# Fitting a helical minibinder to a phage tail assembly protein

The site on this phage tail assembly protein from Candidatus Hamiltonella defensa posed a mixed chemical problem. A helical surface rich in nonpolar side chains lay beside strands that carried charged groups and exposed backbone. A binder had to cover the oily surface while leaving the neighbouring polar groups with either water or a suitable partner.

The target sequence, which may be one domain of the protein: MKSIALSKPIKVHNETISVLDIQEPTFDQVEKFGIPFSYSERGDMRLDTRSALAYLPELAGIPRSSAQQLALHDVFVASMTLVGFF

The starting design, a minibinder of 93 residues: DNEESEYERMEEVSNALLKVVFLIVKDPEASEEQIEEAVREFKRIVENATNDELDVVREALEIYEEMFDNERFKEVAEFFKAFLEEIRRRQAQ

Structure prediction before any mutation:
């Protein structure tokens, strides 16, 4: 599990949170959502934020509508946190 | 337009950092020249980084900091440790 401090708070149900707790993905989640990065033909790693965002509701235990509130900064930090588990 | 440009910048900064991390941590065949080139590109990309972009770099480096305790690429690890500490110092003021 990794916790990240949000630059902008988000609403989860009736609460406002400023910390997102991101769990490690399970085998089943990896099978469902794929790998949140890819390689160029040259072998350069590229972040796949679309895939990373698909993981977040399950890994952080938040509704999709709450994940949609994330600031762009927080999206990239969360995505890089996820990639760090692989 | 400006939102798309902001997204593209964040992606560029993130990918530049991930390229360095991947070469150091995951690629046993990476040469020192490949790593130096990736670090040089990273430095160029973050030279004009906004505060928001630097915040992403700081948080990512804190995530990956333990991965830079590598005897093989000591100078690069020391550069990133110093870079991280400088960002932290500026933000604490």
């Amino acid at each position: 599990m990794k916790s990240i401090a949000l630059s902008k708070p988000i609403k989860v149900h009736n609460e406002t949170i400023s910390v997102l707790d991101i769990q490690e993905p399970t085998f089943d989640q990896v099978e469902k959502f794929g790998i949140p990065f890819s390689y160029s033909e040259r072998g350069d790693m590229r972040l796949d934020t679309r895939s990373a965002l698909a993981y977040l509701p399950e890994l952080a235990g938040i509704p999709r509508s709450s994940a949609q509130q994330l600031a762009l900064h927080d999206v990239f930090v969360a995505s890089m946190t996820l990639v760090g588990f692989f | 337009d400006n939102e798309e440009s902001e997204y593209e910048r964040m992606e560029e900064v993130s990918n530049a950092l991930l390229k360095v991390v991947f070469l150091i941590v995951k690629d046993p065949e990476a040469s020192e020249e490949q790593i130096e080139e990736a670090v040089r590109e990273f430095k160029r990309i973050v030279e004009n980084a906004t505060n928001d972009e630097l915040d992403v770099v700081r948080e990512a480096l804190e995530i990956y900091e333990e991965m830079f305790d590598n005897e093989r690429f000591k100078e690069v690890a020391e550069f990133f440790k110093a870079f991280l500490e400088e960002i932290r110092r500026r933000q604490a003021q």

Every verdict on binding here came from computing the quality of a predicted interface, so neither structures nor outcomes were measured.

In the starting model, the binder's first helix ran from target Leu72 and Phe76 across to the strand bearing target Asp44 through Leu47. Its third helix followed the target's helical surface from His73 to Gly84, and both helices met target Met80. A script chose the substitutions, and each mutant was compared with the parent sequence, meaning the best design up to that point.

## The first helix and the surface around target Phe76

The first mutant changed binder Tyr7 to Asn, Asn15 to Ile and Val56 to Ser, and it came out far behind in the prediction. In the parent sequence, Tyr7 lay against target Leu72 and Phe76 and hydrogen bonded to Thr49. Binder Asn15 touched target Arg46 and bonded to the Leu47 backbone, while binder Val56 met target His73 and Val77.

The mutant could not be placed reliably on the target, so its new contacts were unknown. Stripping away nonpolar surface while also replacing a polar residue at the strand was a plausible cause, but no single substitution could be blamed. All three were discarded.

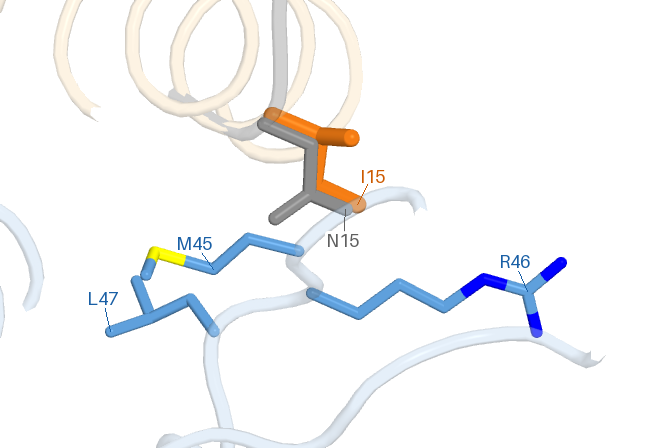
Binder Asn15 to Ile, laid onto the earlier design's pose near target Met45, Arg46 and Leu47, with the old side chain gray, the new one orange and target residues blue. These views use one predicted model apiece and draw its polar contacts as dashes; some don't hold up in repeat predictions, and the text doesn't count them.

Changing binder Glu8 to Arg, Met10 to Tyr and Ser14 to Val gave a predicted gain. Position 8 had no consistent contact with the target before or after. Tyr10 occupied the same surface as the methionine had, formed by target Leu72, His73 and Phe76. At position 14, serine had touched only target Met80, whereas valine also reached Leu47 and Phe76.

A hydroxyl group is costly to bury among nonpolar side chains, so valine was a chemically reasonable source of the gain. That remained an inference, since the substitutions arrived together. All three entered the parent sequence.

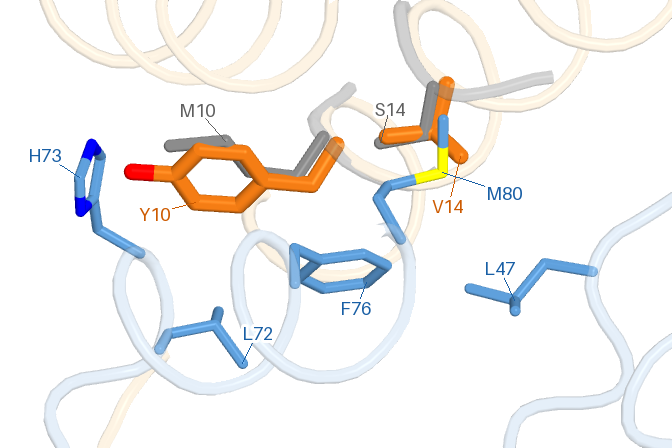
Binder Met10 to Tyr and Ser14 to Val, with target Leu47, Leu72, His73, Phe76 and Met80.

## The edges of the site at target Lys2, Leu72 and Asp44

On the binder's third helix, Glu65 to Leu had a large positive predicted effect. Neither side chain made steady contact with the target, and the differences appeared at other positions. Binder Glu66 gained a salt bridge to target Lys2, and binder Met67 came to rest against Lys2 and Thr81. Earlier in the same helix, Asp55 lost its hydrogen bond and packing with target His73.

Leucine may have stabilized the helix or altered how it sat within the binder, presenting its neighbours differently, although the contacts did not establish a mechanism. A residue could evidently matter without facing the target itself. Leu65 was carried forward.

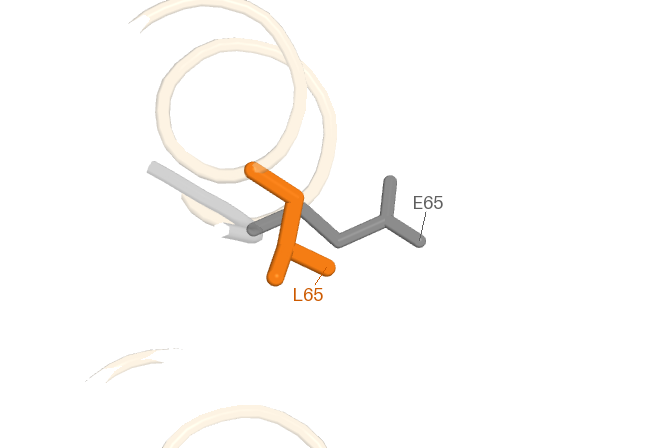
Binder Glu65 to Leu, with no target residue near enough to be drawn.

Next door, binder Glu66 to Gln was predicted to be tolerated, with no clear change in rank. The salt bridge to target Lys2 gave way to a glancing contact from the neutral amide. Exposed ion pairs often contribute little because water already solvates both charges well. The result suggested that this bridge alone did not account for the benefit of Leu65. The parent sequence kept Glu66.

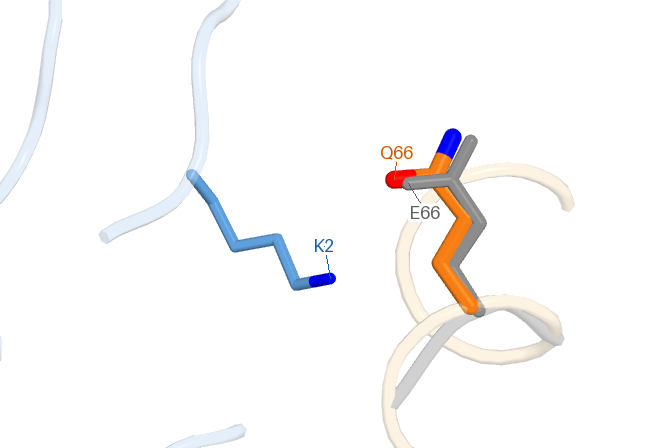
Binder Glu66 to Gln beside target Lys2.

Binder Tyr10 to Leu ranked about level with the parent sequence. Leucine still covered target Leu72 and Phe76 but no longer reached His73. An aliphatic side chain therefore seemed sufficient here, with no evident need for the aromatic ring or its hydroxyl. Because the substitution offered no advantage, Tyr10 stayed.

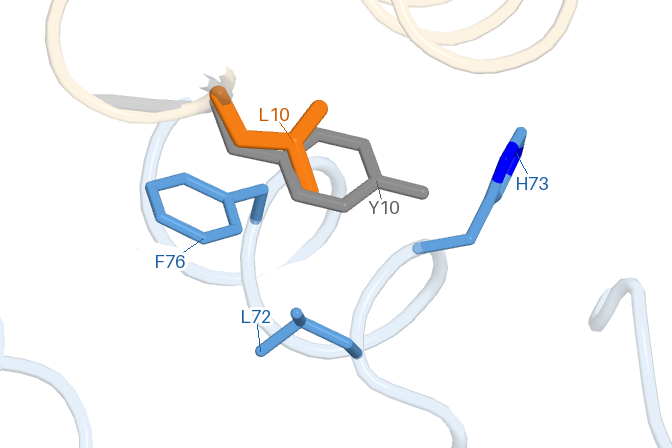
Binder Tyr10 to Leu, with target Leu72, His73 and Phe76.

A mutant combining binder Glu11 to Asp, Ala60 to Met and Glu66 to Phe was predicted to be severely damaging. Beforehand, Glu11 had rested on target Phe76, Ala60 had touched target Met80, and Glu66 had paired with target Lys2. Afterwards, the prediction gave no dependable arrangement of the complex.

Methionine might have crowded the space that alanine occupied, and aspartate might have been too short to cover Phe76. Phenylalanine also put a large ring at a previously charged position. These possibilities could not be separated, and the mutant was dropped.

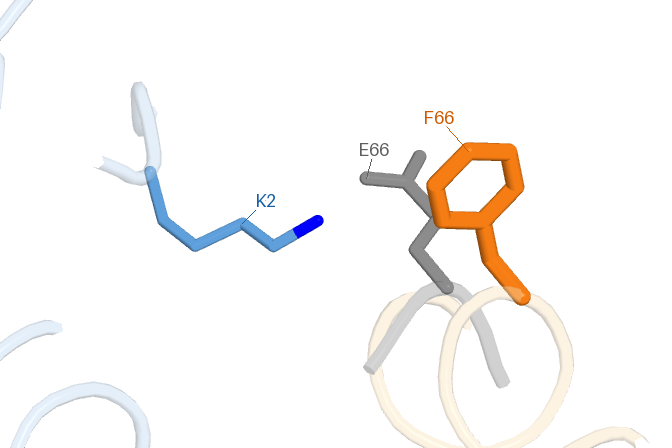
Binder Glu66 to Phe, superimposed on the earlier design's pose beside target Lys2.

With binder Lys19 to His, the prediction hardly moved. Lysine had formed a salt bridge with target Asp44, and histidine instead hydrogen bonded to that residue and lay against it. Binder Val14 also lost touch with target Leu47. Either the new interaction compensated for the ion pair or the position contributed little in the first place. Lys19 was retained.

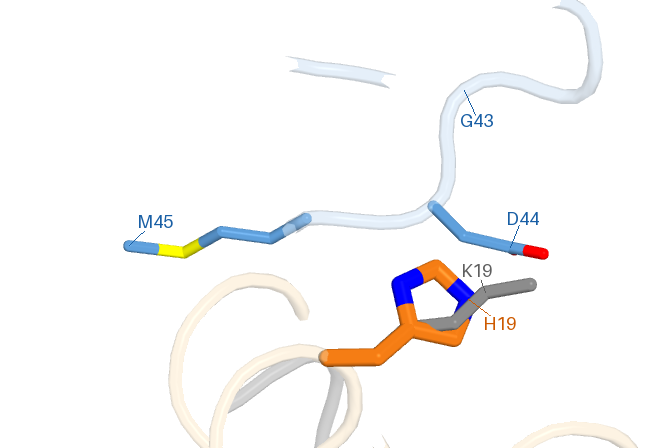
Binder Lys19 to His near target Gly43, Asp44 and Met45.

Shortening binder Glu6 to Asp was likewise neutral in the prediction. Glutamate had leaned on target Leu72, while aspartate, with the same charge and one fewer methylene group, only grazed it. That peripheral contact appeared to be worth little, and the parent sequence remained as it was.

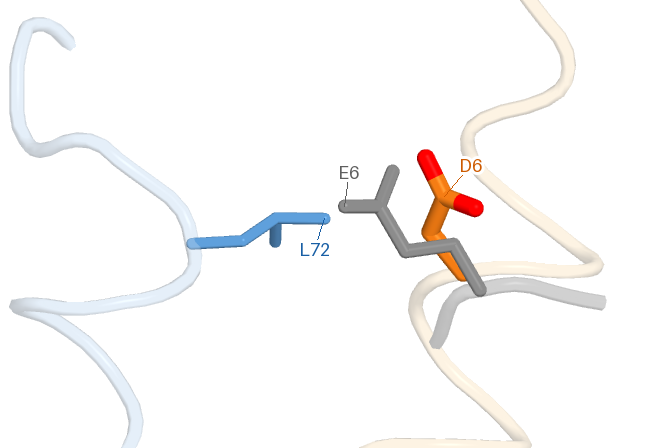
Binder Glu6 to Asp beside target Leu72.

## The target backbone at Leu47 and Met80

Binder Asn15 to Tyr ranked lower than the parent sequence. Asparagine had packed against target Arg46 and hydrogen bonded to the backbone of Leu47. Tyrosine preserved both interactions and added packing against Leu47, so the contacts did not explain the predicted loss. The bulky, rigid ring may have been awkward to accommodate beside the strand. It was not kept.

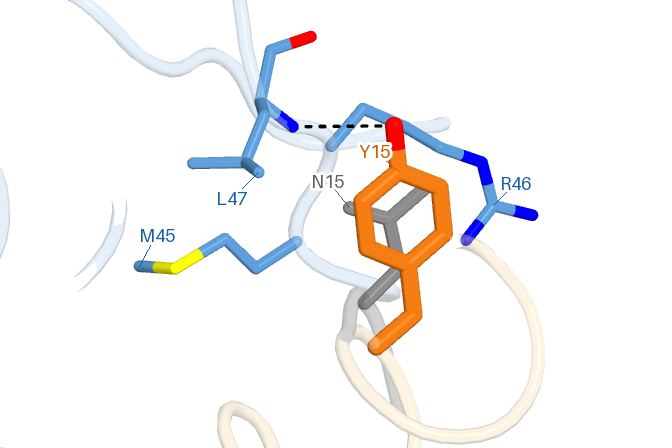
Binder Asn15 to Tyr, with target Met45, Arg46 and Leu47.

At the same binder position, Asn15 to Ser made no appreciable predicted difference. Serine maintained the contact with target Arg46 and the bond to the Leu47 backbone. Elsewhere, the hydrogen bond to target Thr49 passed from binder Tyr7 to Glu11, binder Val56 reached target Phe76, and binder Ile63 reached target Lys2. A small polar residue apparently served as well as asparagine, and the rearrangements brought no net benefit. Asn15 remained.

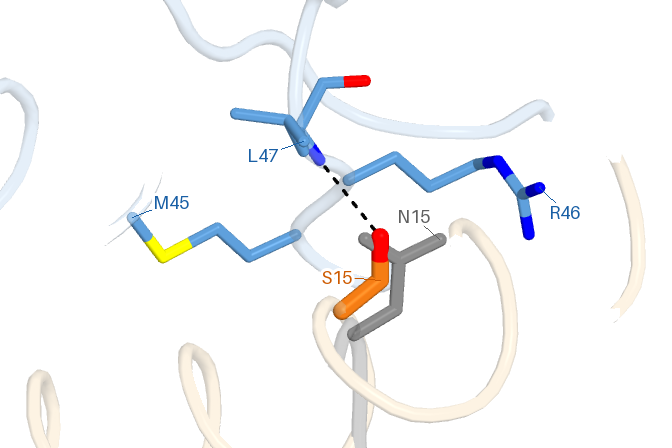
Binder Asn15 to Ser beside target Met45, Arg46 and Leu47.

Binder Tyr64 to Asp produced a large predicted loss. From the third helix, tyrosine had lain over target Met80 and Gly84 and hydrogen bonded to the Met80 backbone. Aspartate scarcely reached Met80, and binder Met67 also lost its contacts with target Lys2 and Thr81.

Glycine has no side chain, so on a helix it leaves a shallow hollow that a flat ring can cover. Aspartate was probably too short for that role, and it brought a charge close to a largely nonpolar surface. The parent sequence kept Tyr64.

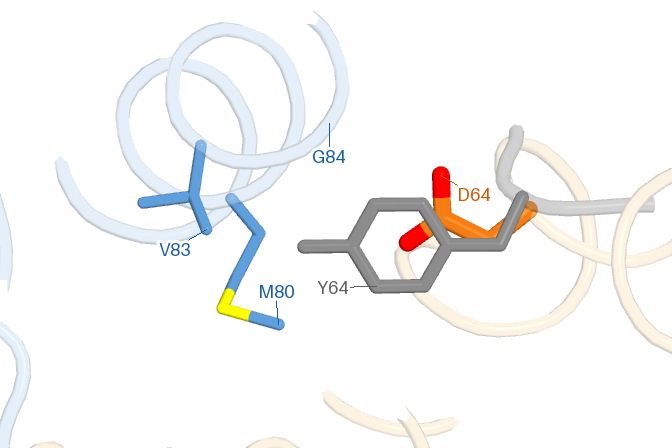
Binder Tyr64 to Asp, with target Met80, Val83 and Gly84.

Lengthening binder Asn15 to Gln left the predicted ranking essentially unchanged. Glutamine kept the contact with target Arg46 and the backbone bond to Leu47. It also packed against Leu47, while binder Val14 and Leu18 ceased to do so. Since both glutamine and tyrosine had reached Leu47, that contact alone was unlikely to explain their different outcomes, and glutamine's slimmer, more flexible shape was a likelier reason. The substitution was not adopted.

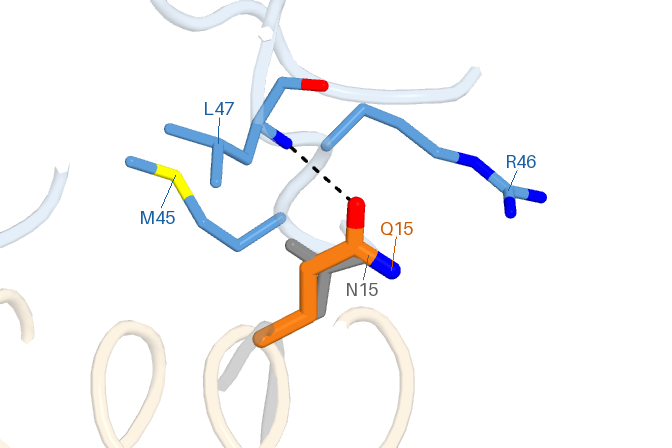
Binder Asn15 to Gln near target Met45, Arg46 and Leu47.

The mutant carrying binder Tyr64 to Arg ranked far lower. Arginine still hydrogen bonded to the backbone of target Met80 and touched Gly84, but it lacked tyrosine's packing against Met80. A new contact between binder Ile63 and target Ile4 did not make up the difference.

Preserving the hydrogen bond was thus insufficient. Both replacements at position 64 had introduced a charge and weakened the packing on Met80, which suggested that this spot preferred a neutral residue with a broad face. Tyr64 again stayed.

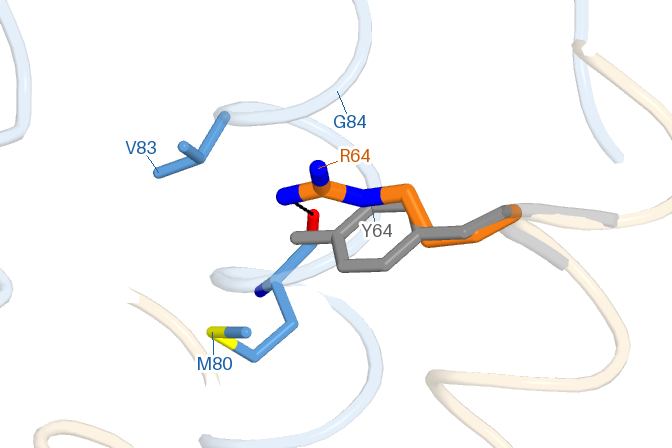
Binder Tyr64 to Arg beside target Met80, Val83 and Gly84.

## The third helix along target Val77 to Phe85

For binder Met67 to Trp, the predicted effect was strongly negative. Both side chains touched target Lys2, Thr81, Gly84 and Phe85. With tryptophan present, however, binder Ile63 lost contact with Thr81 and binder Tyr64 no longer covered Gly84. The rigid indole may have propped the helices apart where flexible methionine had let them close. A substitution could therefore keep all its own partners while costing its neighbours theirs. Met67 was retained.

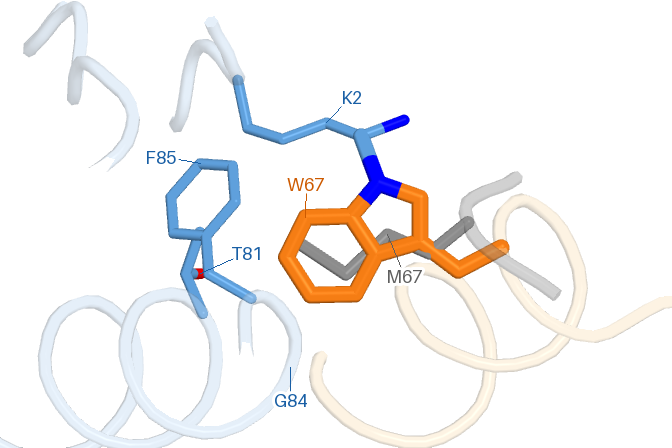
Binder Met67 to Trp among target Lys2, Thr81, Gly84 and Phe85.

Binder Ala60 to Val came out ahead in the prediction. Valine rested on target Met80, just as alanine had. On the first helix, binder Leu18 gained contact with target Arg46, while binder Val14 and Leu17 lost their respective contacts with target Leu47 and Met80.

These exchanges gave no obvious explanation, but a modestly larger nonpolar side chain may have filled the space beside Met80 more snugly. Methionine at this position had appeared only alongside other substitutions, so it set no firm limit on size. Val60 joined the parent sequence.

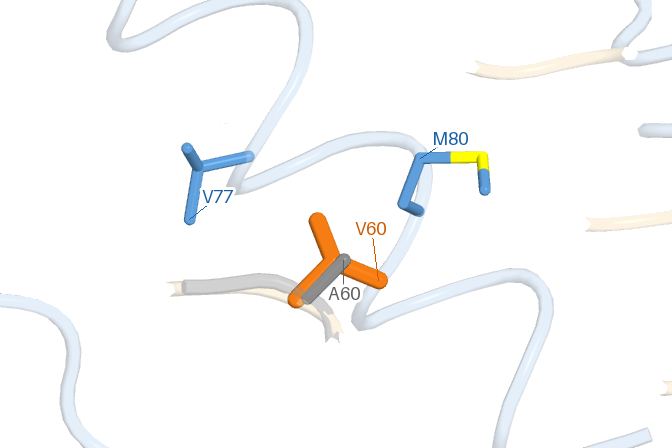
Binder Ala60 to Val, with target Val77 and Met80.

## The first helix along target Arg42 to Thr49

Binder Asn15 to Ser was tried again in the updated parent sequence and was once more predicted to be tolerated, without a gain. The contact with target Arg46 and the bond to the Leu47 backbone survived, and target Thr49 again switched from binder Tyr7 to Glu11. Binder Val14 regained target Leu47 and binder Lys19 met target Met45, whereas binder Tyr10 left target His73 and binder Leu18 left Arg46. The helix seemed to have several nearly equivalent ways of settling, and Asn15 stayed.

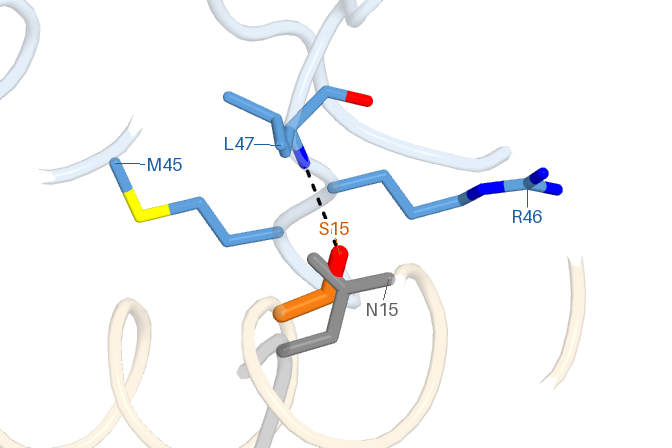
Binder Asn15 to Ser, shown with target Met45, Arg46 and Leu47.

Together, binder Asn15 to Ser, Lys19 to Gly and Phe79 to Glu came out roughly even with the parent sequence. Ser15 preserved the usual strand contacts, and position 79, on the fourth helix, had no steady target partner in either form. Lys19 had paired with target Asp44 but also sat near the like charge of target Arg42. Glycine gave up both and only brushed target Met45.

The surrounding shifts largely repeated those of the preceding mutant, with an added contact between binder Phe22 and target Phe37. Losing an attraction and a repulsion together may have balanced out, though the combined substitutions left this uncertain. None was carried forward.

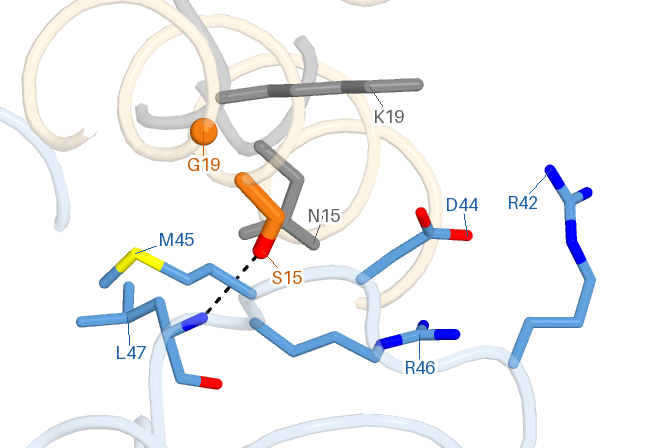
Binder Asn15 to Ser and Lys19 to Gly, with target Arg42, Asp44, Met45, Arg46 and Leu47.

Binder Tyr7 to Phe brought neither a clear predicted gain nor a loss. Removing the hydroxyl eliminated the hydrogen bond to target Thr49, but the ring still lay against Thr49, Leu72 and Phe76. Whatever this position contributed probably came mainly from packing. Tyr7 was left in place.

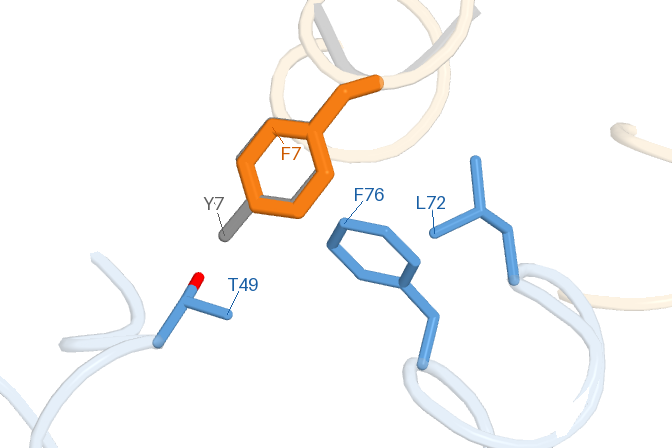
Binder Tyr7 to Phe beside target Thr49, Leu72 and Phe76.

## The interface as a whole

The best design was the parent sequence established by Ala60 to Val, which also carried Glu8 to Arg, Met10 to Tyr, Ser14 to Val and Glu65 to Leu. It ranked far higher than the starting design, and its interface was predicted with confidence.

Its sequence: DNEESEYRRYEEVVNALLKVVFLIVKDPEASEEQIEEAVREFKRIVENATNDELDVVREVLEIYLEMFDNERFKEVAEFFKAFLEEIRRRQAQ

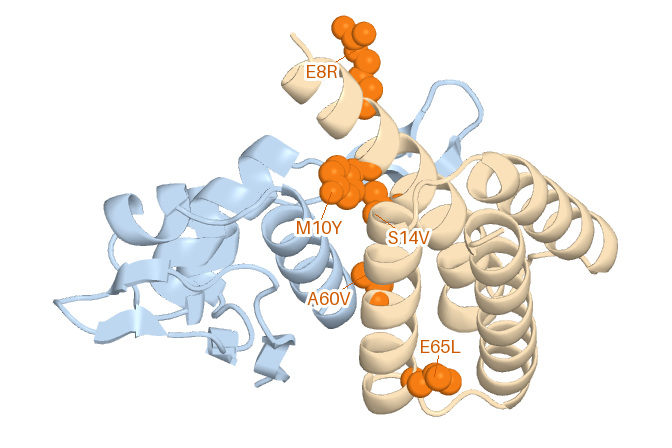
The whole final complex, with the target pale blue, the binder pale orange and the side chains that differ from the start shown as orange spheres.

The predictions favored closely fitted nonpolar coverage of the target helix around Phe76, Met80 and Gly84. On the binder's third helix, that meant valine at position 60, tyrosine at 64 to combine packing with a backbone hydrogen bond, and flexible methionine at 67. Leucine at 65 was strongly favored despite having no steady target contact. On the first helix, the predictions accepted tyrosine or phenylalanine at 7 and tyrosine or leucine at 10, while valine at 14 was supported only as part of a combination.

Beside the target strand, the predictions favored a small or flexible polar residue at binder position 15, with asparagine, serine and glutamine about equal. The charged residues at binder positions 6, 19 and 66 each tolerated a mild substitution, and neither the salt bridge to target Lys2 nor that to Asp44 appeared essential. The changes to avoid, according to the predictions, were a charged residue in place of Tyr64 and a bulky ring at position 15 or 67, even when that ring seemed to preserve the original contacts.